# Fitting a minibinder sheet to isopentenyl-diphosphate Delta-isomerase

A surface that mixes charged groups, small hydrophobic patches and exposed backbone poses a chemical problem: a binder must cover the nonpolar atoms while compensating the polar ones for the water it displaces. Bacterial isopentenyl-diphosphate Delta-isomerase presents such a site, formed by a helix and neighboring loops.

Target sequence: MEHVVLVDQHNAVLGTLPKSQVHTLETPLHRGFSVFIFNQAGELLLQQRSFNKLTWPGFWSNSCCGHPALGESVAEAIQRRVALELGMQVHDLQEALPDFQYRCEYGGVVENEICPVWLACTHDEPIPNPLEVAATRWIAWEDFKQVLAADVAGHYSPWCKLETALLDKSWSNSANRSGVPMSCQSPAKYSPLT

Starting sequence of the 93-residue minibinder: MSLRATVRSIMENPSGTLAINFMIEDEETDELLAVLVVFARRVGDRYSGTIVAILEADGDEYLLPSDPLEASVDEIAEHYGEEGVAFLRERRR

Modelled complex:
Amino acid sequence: MEHVVLVDQHNAVLGTLPKSQVHTLETPLHRGFSVFIFNQAGELLLQQRSFNKLTWPGFWSNSCCGHPALGESVAEAIQRRVALELGMQVHDLQEALPDFQYRCEYGGVVENEICPVWLACTHDEPIPNPLEVAATRWIAWEDFKQVLAADVAGHYSPWCKLETALLDKSWSNSANRSGVPMSCQSPAKYSPLT
Amino acid sequence: MSLRATVRSIMENPSGTLAINFMIEDEETDELLAVLVVFARRVGDRYSGTIVAILEADGDEYLLPSDPLEASVDEIAEHYGEEGVAFLRERRR
């Protein structure tokens, strides 16, 4: 049974709970992560959450989210969940928003996370796990920003809107104005094994 | 219960690490019951691999730390496919 790590406002461990028990109207603060995965063309992978998920069923969101286990690094949790949900491996992981935290509600269920945001690169195409992921899509960063700005009906997760705005602000203030991490743009594609 | 593990994908990143994904299904109904992931790292002309996690259809995920098996890719896949089936069978008793 998967457990989430409960924390105080300073990310100090208070205990763990089974994941099945954590998301209520009074969800305790716990550890999460978000990852934004880019291909060698600089496109972002989006996922549509399975319609059977307890939290935000059917919503479009960033590439992958998850909950580190006690004693598991965020990088390890990213690799594990990306493999489980998308059948992919990632590389060149980097922490982009280490202090991101959010709380949001949908359909009587609350998310409440200290949720560092990471970037990653891949050579892989997604093989969506139908238990977790309904659909996937590659999108250019600038097109994604336009999609989010036009999302009046609320088809995208609230955390990915917040995270995208913060990432974009960070990149607008730096030399990397394309929105694509330099480490994701490889001069040659790796030959796949079969 | 009769269970079948099938390799869904094998993908290697440039560092030589493999991700082997399995679907575990009910043999009679073809219902997808779980997904299993194995990571393996290249060691000479072989690989060293272990189960990373099993995710069941009801959303329960299990972290299954184990000693790595050093073998060929096919041997790793067969061994851990069988181990994943055995784990689910025991849980569903």

All structures and binding effects described here are inferred by computation, not measured.

The binder lays a five-stranded sheet across the target helix bearing Arg80, Arg81, Ala83 and Leu84. Strand 1 reaches target Gln89 and Ile127, while strand 5 meets the target's N-terminus. Every mutation is in the binder, and each mutant is made from and compared with the current lead, the best design so far.

## The edge strands and their neighbors

The first mutant combines Asn21 to Ile with Glu61 to Arg. Asn21 grazes target Ala83 and Gly87; Glu61, on strand 5, pairs its backbone with target Glu2 and forms salt bridges with target Arg80 and Arg81. The combination is predicted to be very harmful, and no reliable binding pose emerges. A plausible cause is the charge reversal, which would bring an arginine up against the target's own.

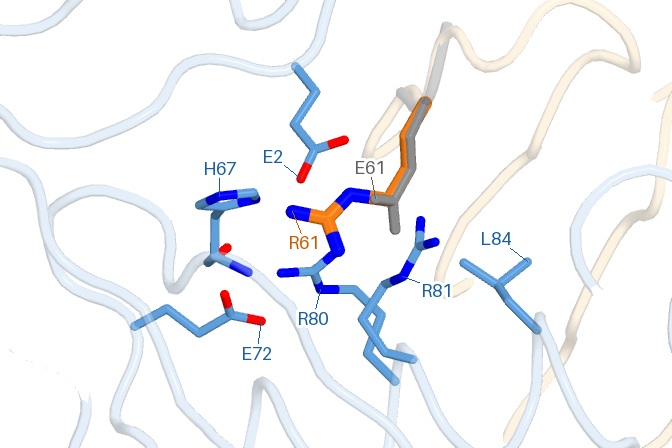
Glu61 to Arg, overlaid on the earlier pose near Glu2, Arg80 and Arg81, with the old side chain gray, the new one orange and these target residues blue. Dashes in these pictures mark polar contacts in a single prediction; the text follows the consensus of the predictions, so the two can differ.

Phe39 to Thr comes next, with Glu61 to Trp. Phe39, on strand 3, rests against target Gln79 and Ala83, along the helix that Glu61 also engages. This pair is predicted to be severely harmful. The binder cannot be placed with confidence, perhaps because tryptophan cannot form salt bridges and threonine covers less of the helix.

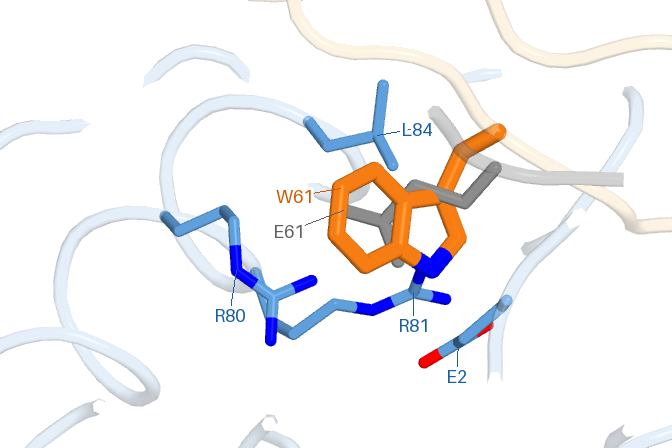
Glu61 to Trp beside target Glu2, Arg80, Arg81 and Leu84.

Another mutant joins Arg8 to His with Phe39 to Trp. Arg8, on strand 1, lies against target Ile127 and hydrogen-bonds to the backbone of target Pro128. The predicted effect is strongly harmful, leaving the complex uncertain. Histidine may be too short to reach that backbone, and tryptophan may crowd the helix.

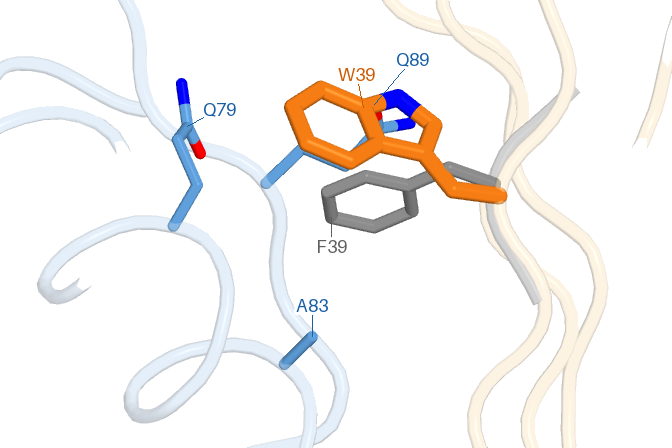
Phe39 to Trp, overlaid on the earlier pose near target Gln79, Ala83 and Gln89.

Arg8 to Ala changes the same loop contact, accompanied by Ile10 to Val at a position with no persistent target partner. Together they are predicted to be very harmful. No dependable pose results. Because the valine substitution is conservative, loss of the arginine's hydrogen bond and packing is the likelier cause.

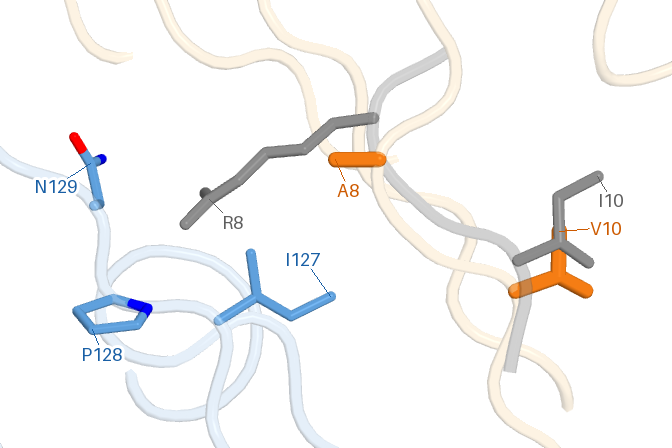
Arg8 to Ala and Ile10 to Val, with target Ile127, Pro128 and Asn129.

Strand 1 next receives Arg8 to Leu, Ile10 to Lys and Glu12 to Gln, the last at a residue that only brushes target Gln89. This mutant is predicted to be harmful, and its placement is unresolved. Leucine offers nonpolar surface, but its side chain cannot donate a hydrogen bond to target Pro128, which may contribute.

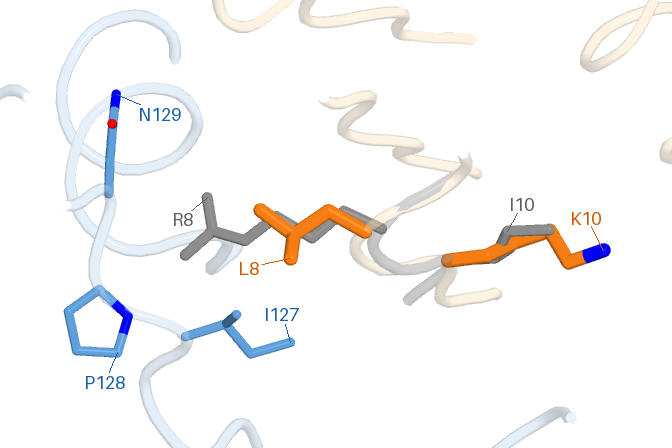
Arg8 to Leu and Ile10 to Lys, overlaid on the earlier pose near target Ile127, Pro128 and Asn129.

## The sheet face over the helix

Leu18 to Asn, Val37 to Asp and Ala53 to Trp alter the central strands. Leu18 skims target Gln89, Val37 covers target Ala83 and Leu84, and Ala53 fits against target Arg80 and Leu84. The set is predicted to be severely harmful, with no convincing complex. Aspartate would bury a charge against nonpolar residues, and tryptophan probably overfills the space left by alanine.

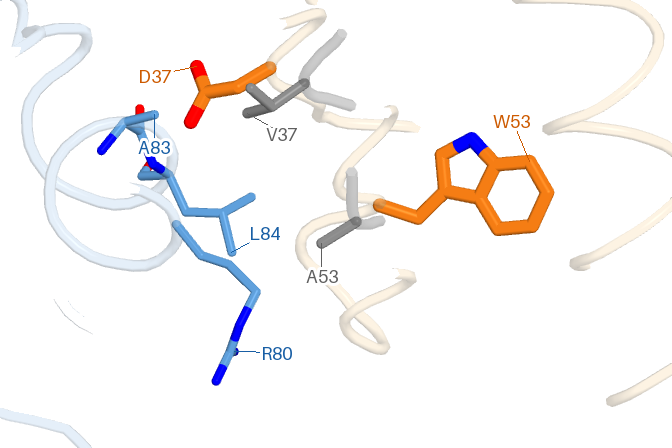
Val37 to Asp and Ala53 to Trp, overlaid on the earlier pose near target Arg80, Ala83 and Leu84.

Ala19 to Glu is paired with Asp60 to Asn. The original residues touch target Gln89 and Met1, respectively. The mutations are predicted to be highly harmful and yield no trustworthy pose. One possibility is that glutamate loses its surrounding water without finding a positive partner.

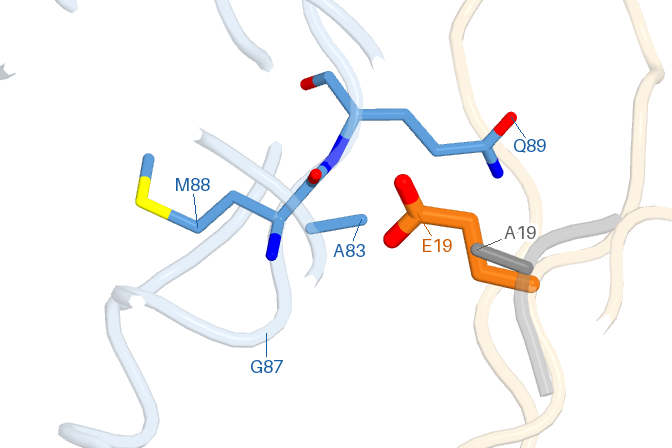
Ala19 to Glu, overlaid on the earlier pose near target Ala83, Gly87, Met88 and Gln89.

Ala19 to Val, Val37 to Leu and Glu61 to Tyr change the residues facing target Gln89, the Ala83 and Leu84 patch, and the helix arginines. The result is predicted to be very harmful. The binding geometry is uncertain, but tyrosine lacks the charge for salt bridges, and the added bulk may hold the sheet off the helix.

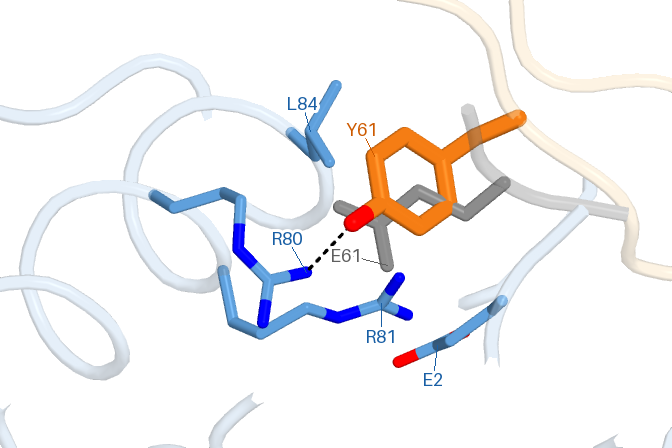
Glu61 to Tyr among target Glu2, Arg80, Arg81 and Leu84.

The next mutant carries Asn13 to Phe, Phe39 to Trp and Val52 to Ser. Asn13 hydrogen-bonds to target Gln89, while Val52 leans on target Arg80. These changes are predicted to be strongly harmful, and no clear docking arrangement is found. Both mutants containing Trp39 fare badly, suggesting crowding, although neither isolates it.

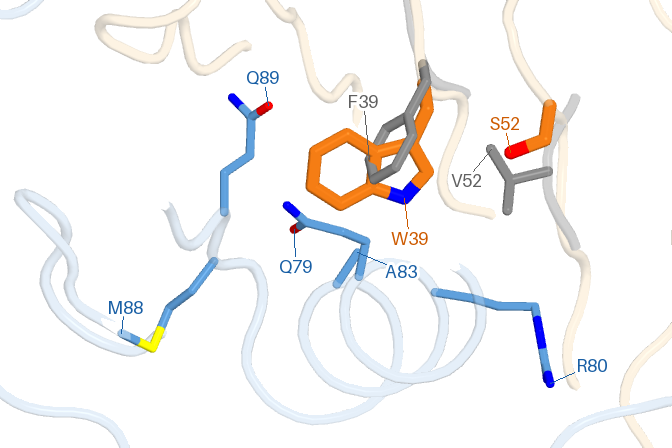
Phe39 to Trp and Val52 to Ser, overlaid on the earlier pose near target Gln79, Arg80 and Ala83.

Still on the starting design, Asn13 to Asp and Asn21 to Ile alter the hydrogen-bond partner of target Gln89 and the light contact with target Ala83 and Gly87. The pair is predicted to be helpful and becomes the current lead. Asp13 touches target Gln89 without the hydrogen bond, and Ile21 remains a marginal contact. Binder Met11 shifts from target Asp124 and Ile127 to target Met88. These contacts do not readily explain the gain.

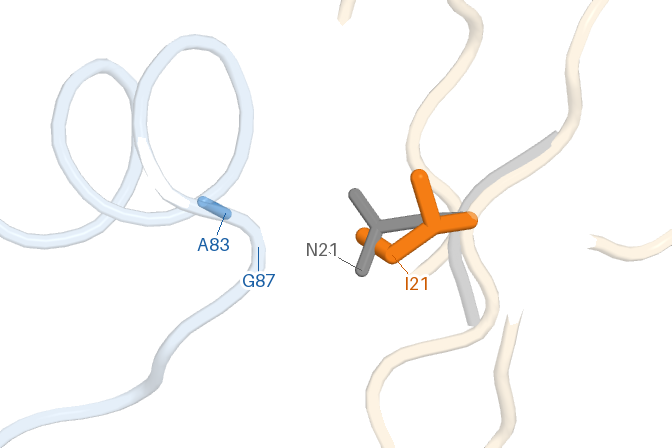
Asn21 to Ile next to target Ala83 and Gly87.

Ile21 to Asn reverses one of those mutations, while Phe39 to Leu replaces the ring lying on target Gln79 and Ala83. This mutant is predicted to be very harmful and has no well-defined pose. Since Asn21 supports a pose in the starting design, reduced coverage of the helix by Leu39 is a reasonable suspect, though the reversal may contribute.

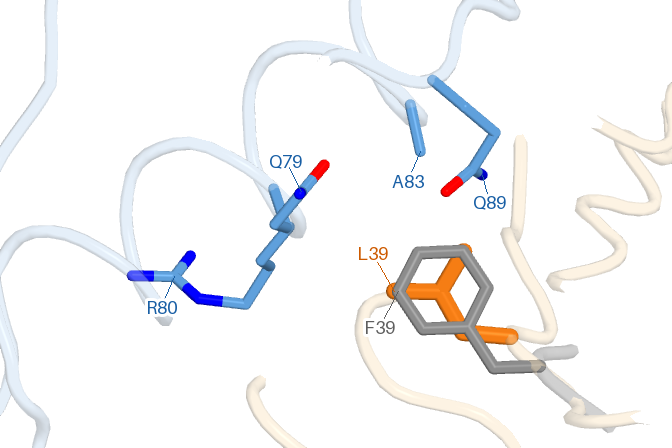
Phe39 to Leu near target Gln79, Arg80, Ala83 and Gln89.

## The target loops flanking the helix

Leu36 to Met and Leu55 to Asp follow. Leu36 has no lasting target contact, whereas Leu55, on strand 4, touches target Glu132. The combination is predicted to be helpful, and both mutations join Asp13 and Ile21 in the current lead. Asp55 hydrogen-bonds to target Asn129 and contacts target Leu84 and Glu132; Met36 stays clear of the target. Binder Glu61 gains packing against target Arg81, while binder Val52 leaves target Arg80. The new hydrogen bond may outweigh repulsion from Glu132, although an internal effect of Met36 cannot be excluded.

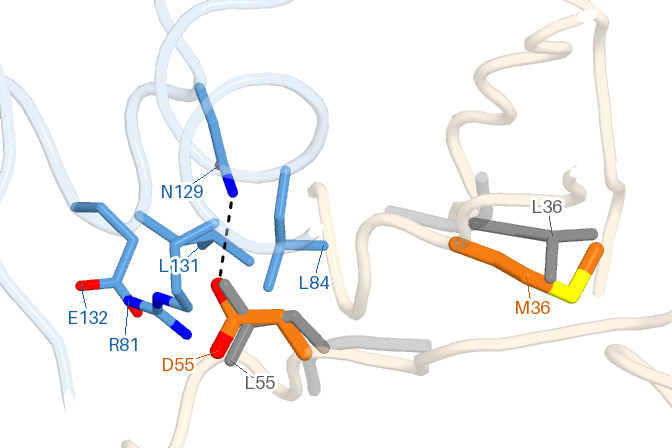
Leu55 to Asp and Leu36 to Met, with target Arg81, Leu84, Asn129 and Glu132.

Met11 to Arg, Ile21 to Asn and Glu56 to Asp arrive together. In the current lead, Met11 lies along target Gly87, Met88 and Gln89, Ile21 contacts target Ala83, and Glu56 grazes target Leu131. The mutant is predicted to be helpful, and all three mutations are carried forward.

Arg11 hydrogen-bonds to the backbones of target Gly87 and Glu125 and rests against target Asp124 and Ile127. Asn21 bonds to the backbone of target Ala83, while Asp56 remains peripheral. Binder Asp13 gains a hydrogen bond to target Gln89, and binder Pro14 and Val52 return to target His123 and Arg80, respectively. The gain plausibly comes from supplying donors to exposed backbone carbonyls.

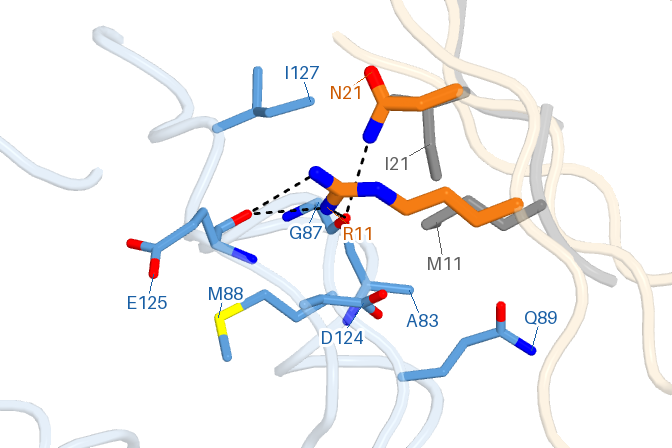
Met11 to Arg and Ile21 to Asn among target Ala83, Gly87, Asp124, Glu125 and Ile127.

The next combination is Glu12 to Ala, Ala19 to Leu and Phe39 to Gln. Ala19 and, faintly, Glu12 touch target Gln89, while Phe39 covers target Gln79 and Ala83. It is predicted to be harmless but no improvement, so the current lead stands. Gln39 loses steady contact, as do binder Asp13 and Pro14, but Leu19 now reaches target Ala83 as well as Gln89. Leucine may thus replace some of the ring's packing from the neighboring strand.

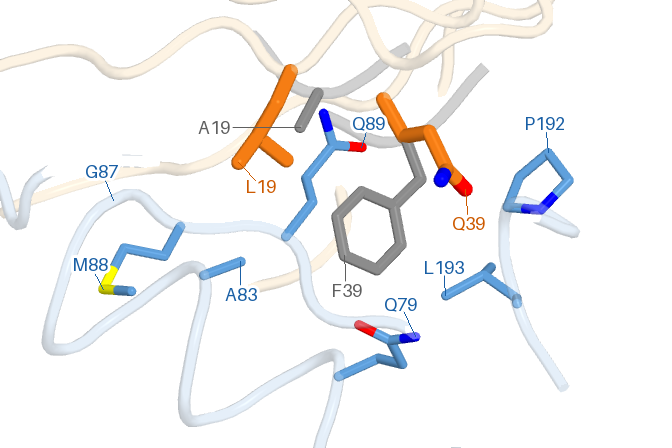
Ala19 to Leu and Phe39 to Gln near target Gln79, Ala83 and Gln89.

Arg8 to Leu and Arg11 to Ala replace the side chains bonded to the target backbone at Pro128, Gly87 and Glu125; Met23 to Ala changes a residue outside the interface. The predicted effect is harmful. Leu8 disengages, and Ala11 makes only a main-chain hydrogen bond to target Gln89. Binder Asp13 loses its hydrogen bond, and Pro14 parts from target His123. The shorter, nonpolar side chains probably cannot secure these loops.

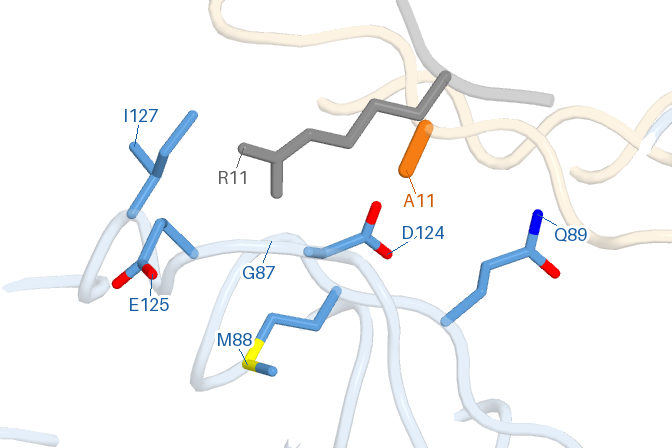
Arg11 to Ala with target Gly87, Gln89, Asp124, Glu125 and Ile127.

On strand 3, Val35 to Leu accompanies Met36 to Asp. Val35 sits against target Asn129, and Met36 now just brushes target Leu84. The pair is predicted to be severely harmful. Leu35 adds contact with target Leu131, binder Arg8 bonds to the backbone of target Ile127, and binder Asp60 meets target Met1. However, binder Pro14 and Ala53 lose target His123 and Leu84, respectively. Side chains alternate faces along a strand, so residue 36 probably points toward the binder's core, where a charge could destabilize the fold despite the added contacts.

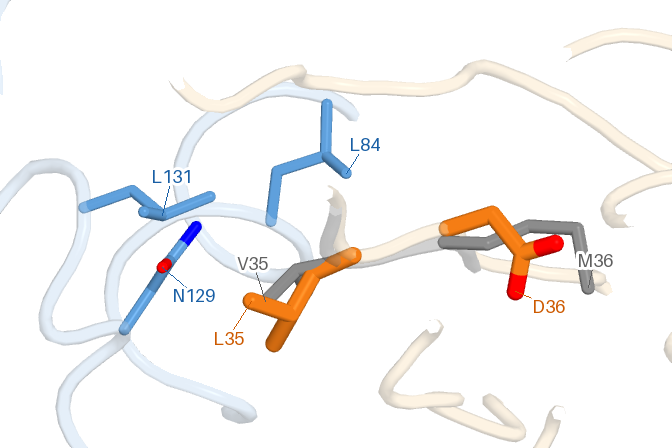
Val35 to Leu and Met36 to Asp, with target Leu84, Asn129 and Leu131.

Glu12 to Arg is combined with Asp55 to Leu and Asp56 to Glu. In the current lead, Asp55 has a salt bridge with target Arg81 as well as its bond to target Asn129; Glu12 and Asp56 skim target Gln89 and Leu131. The mutant is predicted to be harmless, with no advantage, and is not kept. Leu55 touches only target Glu132, and Glu56 stays peripheral. Target Gln89 trades its bond to the side chain of binder Asp13 for bonds to the backbones of binder Arg12 and Asp13, and meets binder Arg11, while binder Pro14 loses contact. This rearrangement, with relief of repulsion near Glu132, may offset the loss of Asp55.

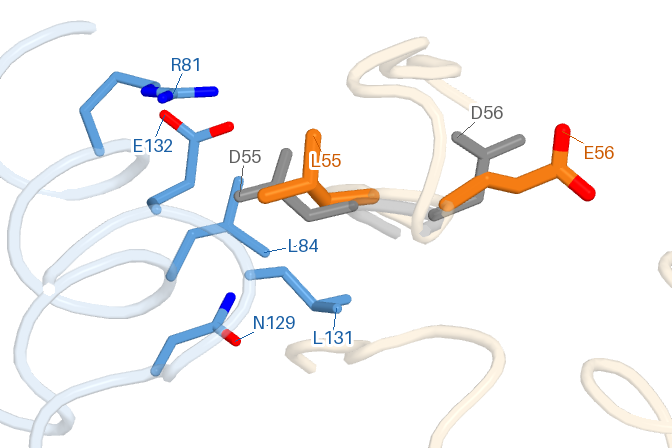
Asp55 to Leu and Asp56 to Glu near target Arg81, Asn129, Leu131 and Glu132.

## The interface as a whole

The best design carries Met11 to Arg, Asn13 to Asp, Leu36 to Met, Leu55 to Asp and Glu56 to Asp, with position 21 restored to Asn. Together these are predicted to be very helpful relative to the start, and the interface is modelled with confidence.

Final sequence: MSLRATVRSIREDPSGTLAINFMIEDEETDELLAVMVVFARRVGDRYSGTIVAIDDADGDEYLLPSDPLEASVDEIAEHYGEEGVAFLRERRR

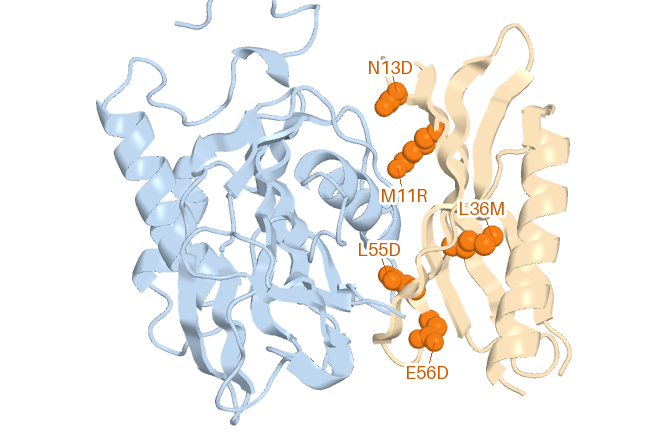
The final complex, with the target pale blue, the binder pale orange and side chains that differ from the start as orange spheres.

The predictions favor a compact nonpolar center bordered by well-placed polar groups. Binder Val37 and Ala53 fit over the target's Ala83 and Leu84 patch, and Phe39 extends that cover, a role Leu19 may partly assume. Acidic residues suit target Arg80 and Arg81: every mutant that replaces binder Glu61 fares much worse, whereas Asp55 appears useful but replaceable. The target loops favor long hydrogen-bond donors, binder Arg8 and Arg11, supported by Asn21 at the helix backbone and Asp13 at target Gln89.

The predictions disfavor shortening those arginines, placing tryptophan at binder positions 39 or 53, and introducing acidic residues at positions 19, 36 or 37. Because every mutant changes more than one residue, each of these preferences remains an inference from combinations.